The binder, a nanobody (VHH), covers a mostly helical surface of an anti-sigma factor antagonist from Cytophagales. A short loop leads into a helix lined with small residues, with a patch of leucines and isoleucines on one side and more polar side chains on the other.

Target sequence: MKITQQSTESTLTLSLDGELDASSSVLLDTELSKPEILNNQKVLIDCRQLNYISSAGLGVFISHLQTFQDAGVKLVFFNMQDKVHNVFEILGLDSLMTIVPSEVEAVAV

Starting nanobody: QLQLVESGGGLVQAGGSLRLSCTASGSSDIMGWFRQGPGKEREFVAYIEEYRGSTYYADSVKGRFTISRDNAKNTLYLQMNSLKSEDTAVYYCAALVDDDYIEIVWGKGTRVTVSS

Structure prediction before any mutation:
């Protein structure tokens, strides 16, 4: 899996390309654990190329939710494929997270 | 085939405490608790994940409930303190299974009734 990033003044966008499994989760966890990530007002996760998510990969997102919420940093997912989105819906994470269809909507959050 | 068995439900007075247990027949990277109150849809209560041992709670239970697990016993716990009447529900243990896709495995549920 490859993670690329793009920053503006107050927004960080992480683009996930490939499969988020136990081994590749370390890359995502490293990015989300950087102290400076909390200096953003928004962190956007571009899921267009995210083809698969394992329970270990999902665990990384869950492990950071409280920290982002406590810091007032918005975590927004967009371009999610239906099969990946369904996992989030089944787990009730769509009520705890912001998942929108497009980048335009994600920027407007 | 992962199986989950909850126990520890019962009747308790408001302000009281109760501890739920869920014994799993195998391991899972993410386990959690959901609940379904009378006339309501099933709702998230708490998660615990194995990677860091991190926990996450619904706002309605934060500070009052504590999720934990004992990996040696494959047992998930939910310590419920300062119980309120709105906590009355059937509580379900849940675990994620990776079998080509992520699926949720549910227990049969254990009933918690909080009387005023």
């Amino acid at each position: 899996m490859k993670i690329t990033q793009q920053s503006t003044e107050s927004t960080l966008t992480l683009s996930l390309d490939g499969e988020l499994d136990a081994s590749s989760s370390v890359l995502l966890d490293t990015e989300l654990s950087k102290p400076e990530i909390l200096n953003n007002q928004k962190v956007l996760i571009d899921c267009r190329q995210l083809n698969y998510i394992s329970s270990a990969g999902l665990g990384v997102f869950i492990s950071h939710l409280q920290t982002f919420q406590d810091a007032g940093v918005k975590l927004v997912f967009f371009n999610m494929q239906d099969k990946v989105h369904n996992v989030f819906e089944i787990l009730g994470l769509d009520s705890l997270m912001t998942i929108v269809p497009s980048e335009v909507e994600a920027v407007a959050v | 085939q992962l199986q989950l068995v909850e126990s520890g439900g019962g009747l308790v007075q408001a302000g009281g405490s109760l501890r739920l247990s869920c014994t799993a027949s195998g391991s899972s990277d993410i386990m959690g608790w959901f609940r379904q109150g009378p006339g309501k849809e099933r709702e998230f209560v708490a998660y615990i994940e194995e990677y860091r041992g991190s926990t996450y709670y619904a706002d309605s239970v934060k500070g009052r409930f504590t999720i934990s697990r004992d990996n040696a016993k494959n047992t998930l716990y939910l310590q419920m303190n300062s119980l309120k009447s709105e906590d009355t529900a059937v509580y379900y243990c849940a675990a994620l299974v990776d079998d080509d896709y992520i699926e949720i495995v549910w227990g049969k549920g254990t009933r918690v009734t909080v009387s005023s």

All structures and outcomes here come from computational prediction, and none has been measured at the bench. Numbering runs sequentially along each chain and follows no antibody scheme. Target residues are marked as such, and all others belong to the binder. Each mutant is compared with the parent, the best design so far, and its substitutions carry forward only if it improves on that parent.

## Mutant 1: Ile104Val

Ile104 rests against target Ile90 and Leu91, and valine shortens it by one carbon. Predicted affinity is essentially unchanged. Valine reaches both residues, so the extra carbon seems dispensable.

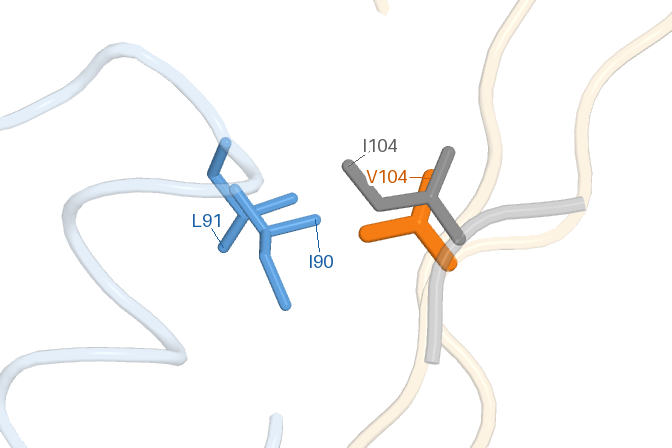
Ile104Val beside target Ile90 and Leu91, with the old side chain gray, the new one orange and target residues blue. Each close-up shows one of several predicted models, with close polar atoms joined by dashes; some don't hold up in repeat predictions, and the text doesn't count them.

## Mutant 2: Glu49Asp + Glu50Trp

This pair shortens Glu49, which lies against target Gly59 and Ser63, and enlarges Glu50, which has no steady partner on the target. The modelled interaction gets weaker. Neither new side chain can be placed reliably, so the contacts cannot say which is responsible.

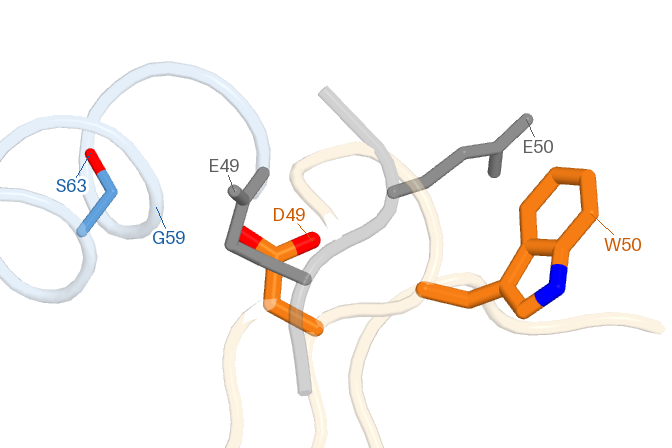
Glu49Asp + Glu50Trp, with target Gly59 and Ser63.

## Mutant 3: Glu49Tyr

Here an aromatic ring replaces the glutamate over target Gly59 and Ser63. There is no clear predicted gain or loss. Tyrosine touches target Ala56 and Gly59 and hydrogen bonds to the former's backbone, but Asp29 stops packing against target Ser55 and Tyr51 leaves target Val60. These changes may cancel.

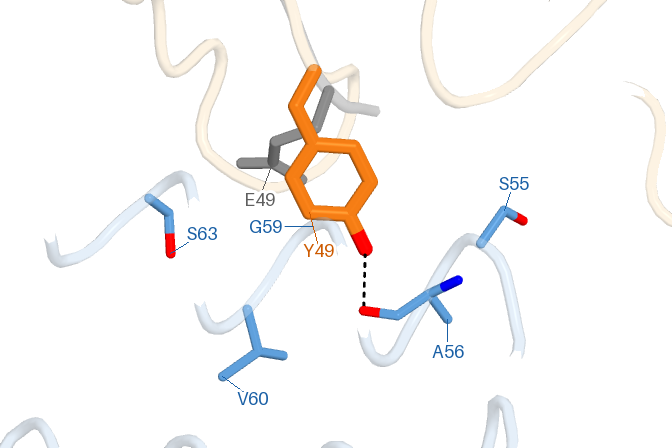
Glu49Tyr among target Ser55, Ala56, Gly59, Val60 and Ser63.

## Mutant 4: Asp100Phe

Asp100, which only grazes target Tyr52, becomes phenylalanine. Predicted affinity holds level. The ring finds no lasting contact, probably because it lies outside the interface, and Tyr51 again leaves target Val60.

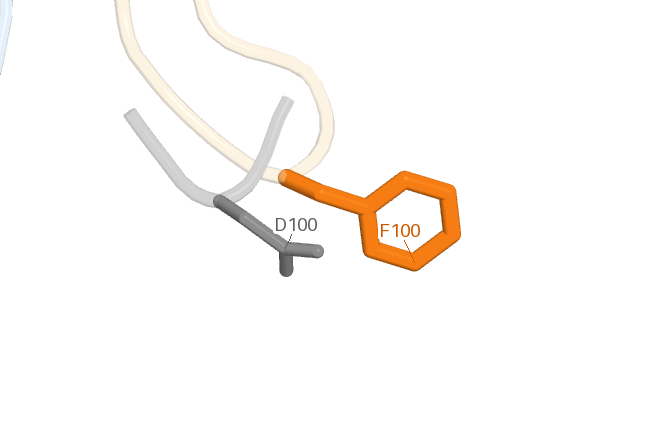
Asp100Phe, with no target residue near enough to draw.

## Mutant 5: Asp99Gly

Asp99 makes no consistent target contact, and glycine removes its side chain. Predicted affinity increases, and this becomes the parent. The Gly99 backbone hydrogen bonds to target Tyr52, although Tyr51 loses target Val60. Glycine's flexibility may let the loop settle into a shape that permits the new bond.

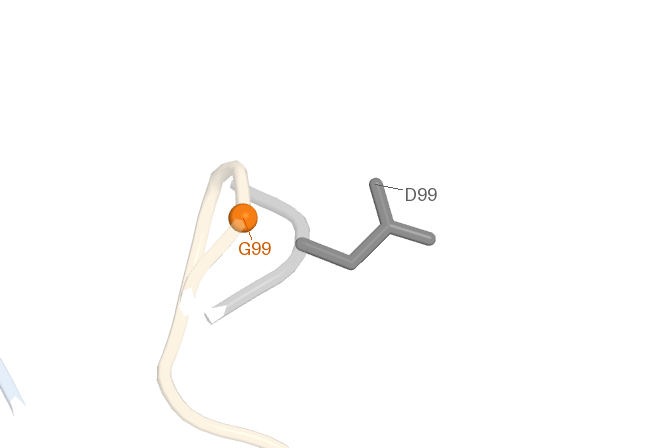
Asp99Gly, with no target residue within drawing range.

## Mutant 6: Asp29Val + Glu49Val

Two acids become valines: Asp29, which touches and hydrogen bonds to target Ser55, and Glu49, which now touches just target Gly59. The mutant is predicted to bind more tightly, and both substitutions are kept. Val29 still meets target Ser55, without the bond, while Val49 covers target Gly59 and Ile62 and Ile102 picks up target Leu58. A nonpolar side chain plausibly suits this stretch of helix, but this mutant cannot apportion the credit.

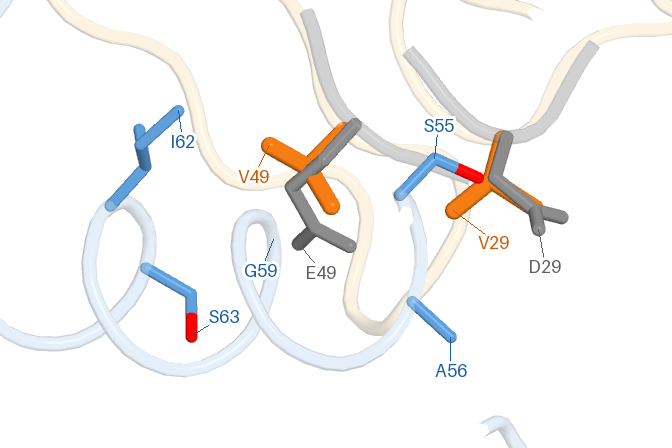
Asp29Val + Glu49Val, with target Ser55, Ala56, Gly59, Ile62 and Ser63.

## Mutant 7: Ile30Leu + Ser54Glu

Leucine replaces Ile30, which sits against target Ser55, Leu58 and Gly59, and glutamate replaces Ser54, beside target Ser63. The result is a predicted loss. Leu30 trades its partners for target Ile62 and Glu54 keeps target Ser63, while Tyr47 and Tyr56 gain contacts with target Leu91 and Ile62, respectively. Either the shifted packing or the new charge could be the cause.

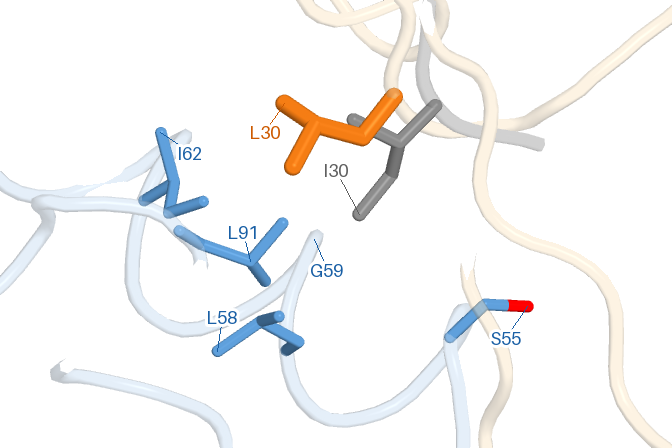
The Ile30Leu substitution, with target Ser55, Leu58, Gly59, Ile62 and Leu91.

## Mutant 8: Tyr51Leu

Tyr51 leans on target Asp29 and hydrogen bonds to it. With leucine there, the modelled interaction gets stronger, giving a new parent. Leu51 lies against target Val60, Ile30 and Tyr47 both reach target Ile62, and Arg52 gains a hydrogen bond to target Ser63. The smaller side chain appears to find a nonpolar partner while letting its neighbours seat better.

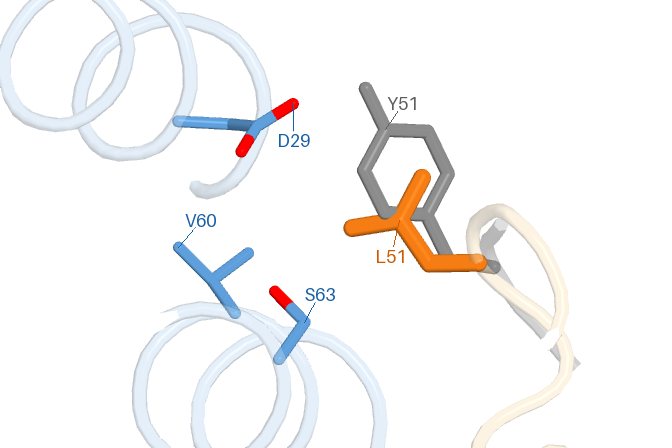
Tyr51Leu near target Asp29, Val60 and Ser63.

## Mutant 9: Ser54Thr

Threonine adds a methyl group to Ser54, which abuts target Ser63. Predicted affinity hardly moves. That contact persists, though Ile30 loses target Ile62, and the methyl seems to find nothing new to cover.

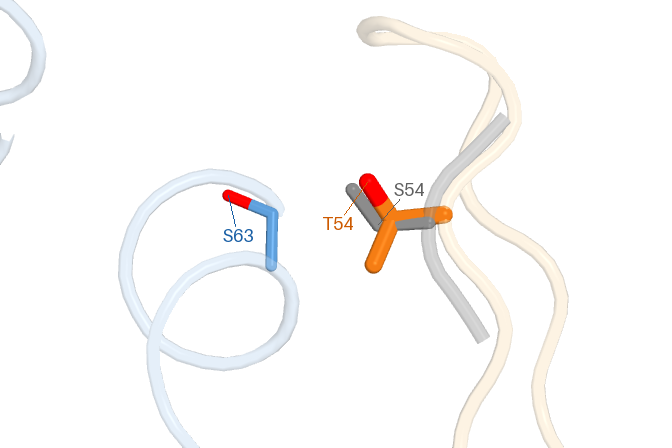
Ser54Thr next to target Ser63.

## Mutant 10: Asp100Ala

Asp100, at the fringe of target Tyr52, is trimmed to alanine. The modelled interaction is about as strong as before. Alanine makes the same glancing contact, suggesting that the carboxylate contributes little.

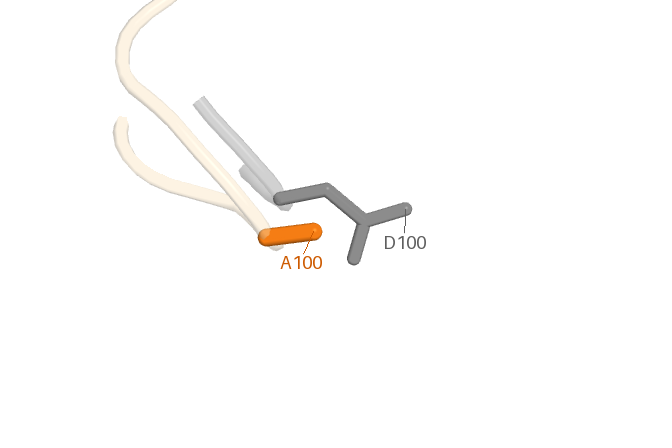
Asp100Ala, with no target residue close enough to show.

## Mutant 11: Val29Asp + Ile30Leu

Val29, on target Ser55, reverts to aspartate, and Ile30, spanning target Ser55, Leu58, Gly59 and Ile62, becomes leucine. The mutant is predicted to bind about as tightly as the parent. Asp29 touches target Ser55 and Ala56, Leu30 keeps only target Ile62, and Leu51 gains target Asp29. Arg52 loses its hydrogen bonds to target Ser63 and His64, and Ile102 loses target Leu58. The added packing may offset these losses.

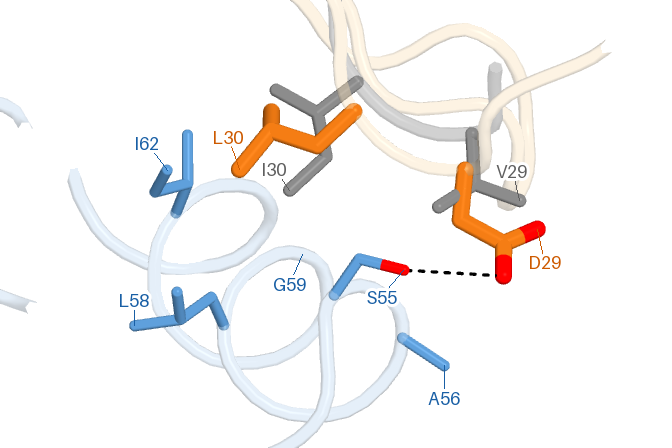
Val29Asp + Ile30Leu, with target Ser55, Ala56, Leu58, Gly59 and Ile62.

## Mutant 12: Ile30Leu

Now the only change is leucine for Ile30, over target Ser55, Leu58, Gly59 and Ile62. Predicted affinity stays much the same. Leucine holds target Leu58 and Ile62, which apparently suffices, although Ile102 slips off the former. This points to Ser54Glu as the liability in mutant 7, with the caveat that the parent has since changed.

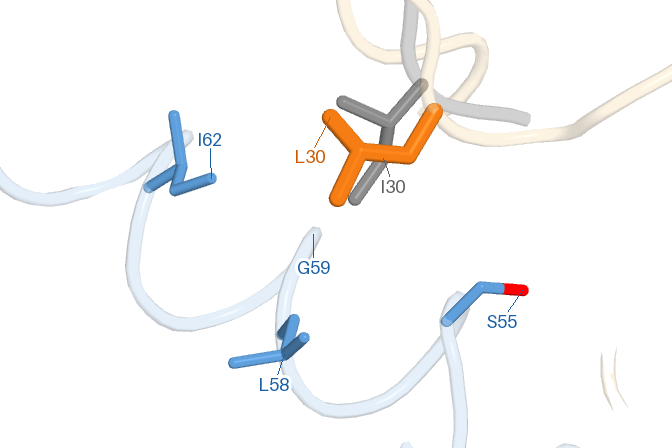
Ile30Leu against target Ser55, Leu58, Gly59 and Ile62.

## Mutant 13: Asp98Ile

Isoleucine replaces Asp98, which nestles against target Ser54 and Ser55 and hydrogen bonds to the latter's backbone and side chain. Predicted affinity decreases sharply. Ile98 has no well-defined position. The carboxylate probably caps the start of the target helix, where backbone NH groups need partners, and a hydrocarbon cannot do that.

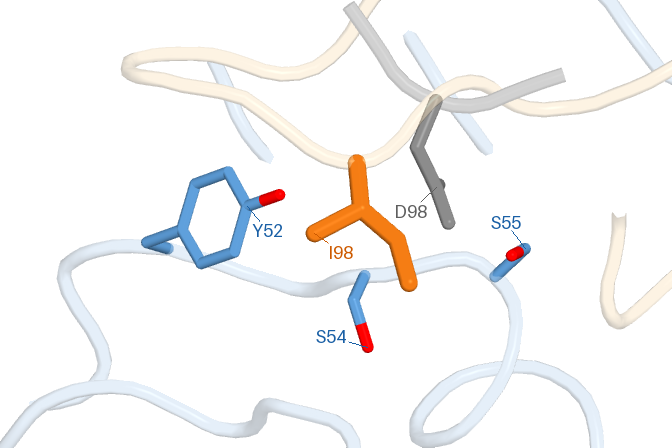
Asp98Ile beside target Tyr52, Ser54 and Ser55.

## Mutant 14: Arg52Val

Arg52 forms a salt bridge with target Asp29 and hydrogen bonds to target Ser63 and His64. Substituting valine brings a large predicted loss. Val52 merely brushes target Ser63, and Tyr47 and Leu51 lose target Ile62 and Val60, respectively. New contacts from Tyr47 to target Leu91 and Tyr101 to target Lys83 seemingly cannot replace a polar network that needs arginine's reach and charge.

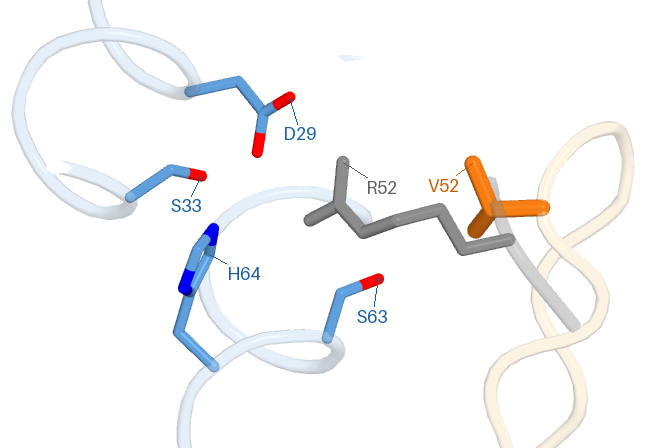
Arg52Val, with target Asp29, Ser33, Ser63 and His64.

## Mutant 15: Val29Asp

Val29, against target Ser55, returns to aspartate on its own. The modelled interaction shows little change. Asp29 recovers its hydrogen bond to target Ser55 and also touches target Ala56, while Ile30 and Tyr47 lose target Ile62. Since either residue serves here, Glu49Val probably drove the gain in mutant 6.

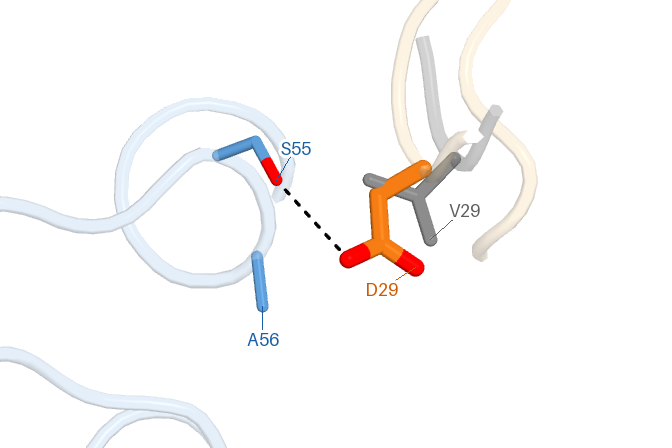
Val29Asp beside target Ser55 and Ala56.

## Mutant 16: Ile30His

Histidine puts a polar ring where Ile30 meets target Ser55, Leu58, Gly59 and Ile62. This mutant is predicted to bind far more weakly. His30 retains only target Ser55, hydrogen bonding to its backbone. Val29 loses that serine, Ile102 loses target Leu58, and Tyr47 loses its bond to the target Leu91 backbone. Unlike leucine, histidine abandons the nonpolar contacts, which likely unsettles the surrounding interface.

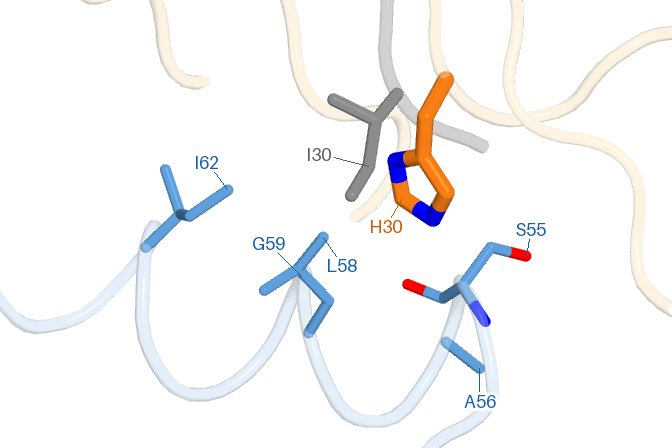
Ile30His among target Ser55, Ala56, Leu58, Gly59 and Ile62.

## Mutant 17: Asp100Leu

Leucine takes the place of Asp100, which skims target Tyr52. Predicted affinity is about the same. The contact remains marginal, and together with phenylalanine and alanine this suggests a position too peripheral to matter much.

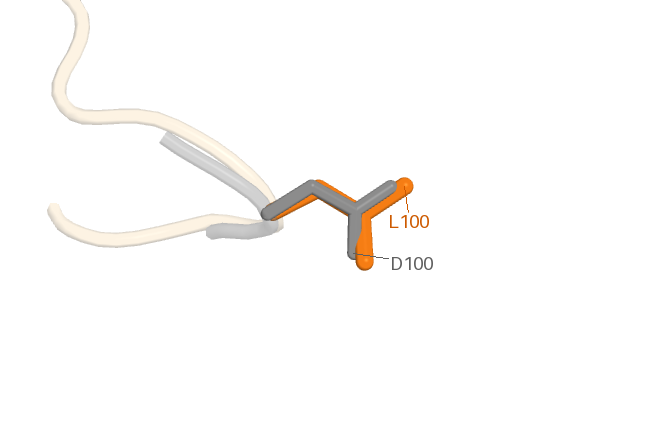
Asp100Leu, with no target residue near enough to appear.

## Mutant 18: Asp98Val + Ile102Trp

Valine replaces Asp98, the hydrogen-bonding partner of target Ser55, and tryptophan replaces Ile102, which fits among target Ile53, Ser54, Ser55, Leu58 and Val87. The modelled interaction gets much weaker. Both new side chains are uncertainly placed. Given mutant 13, losing the aspartate could explain this alone, so the effect of tryptophan remains unknown.

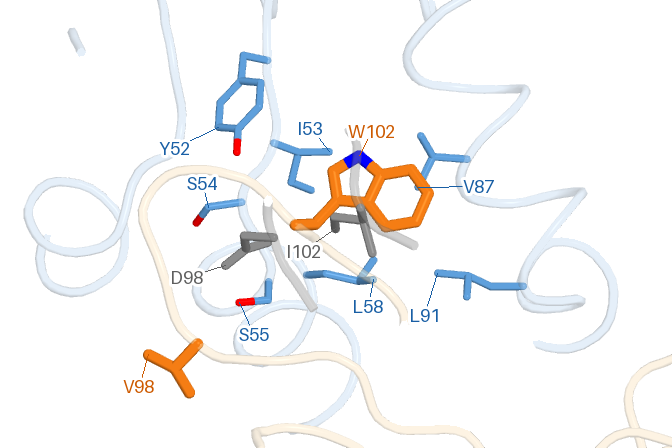
Asp98Val + Ile102Trp, with target Tyr52, Ile53, Ser54, Ser55, Leu58, Val87 and Leu91.

## What this target wants

The best design is mutant 8, carrying Asp29Val + Glu49Val + Tyr51Leu + Asp99Gly. It is predicted to bind far more tightly than the starting nanobody, with moderate confidence in the modelled interface.

Final nanobody: QLQLVESGGGLVQAGGSLRLSCTASGSSVIMGWFRQGPGKEREFVAYIVELRGSTYYADSVKGRFTISRDNAKNTLYLQMNSLKSEDTAVYYCAALVDGDYIEIVWGKGTRVTVSS

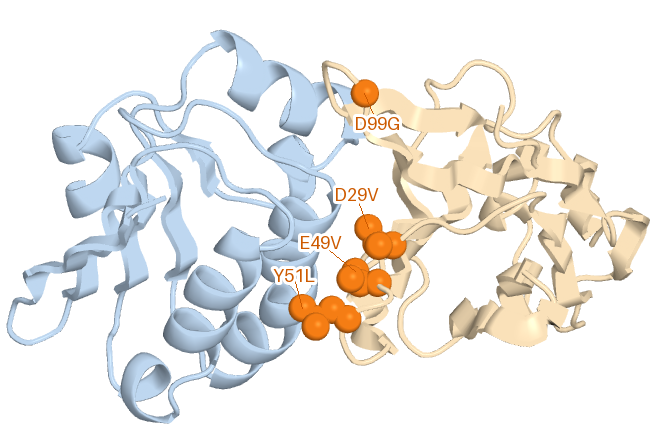
The whole final complex, with the target pale blue, the binder pale orange and side chains that differ from the start as orange spheres.

The predictions favor two polar anchors around a nonpolar center. One anchor is Asp98, accepting hydrogen bonds from target Ser55, and the other is Arg52, reaching target Asp29, Ser63 and His64. Between them, aliphatic side chains suit the target helix from Leu58 to Ile62: isoleucine or leucine at binder position 30, valine at 49 and leucine at 51. Glycine is favored over aspartate at 99. Tyr47, Tyr56 and Ile102 also make broad contacts, though none is tested alone.

Positions 29, 100 and 104 tolerate the substitutions tried, and 54 accepts serine or threonine. The predictions argue most strongly against swapping either anchor for a hydrocarbon or putting histidine at 30. They also disfavor Glu49Asp + Glu50Trp and, more tentatively, glutamate at 54.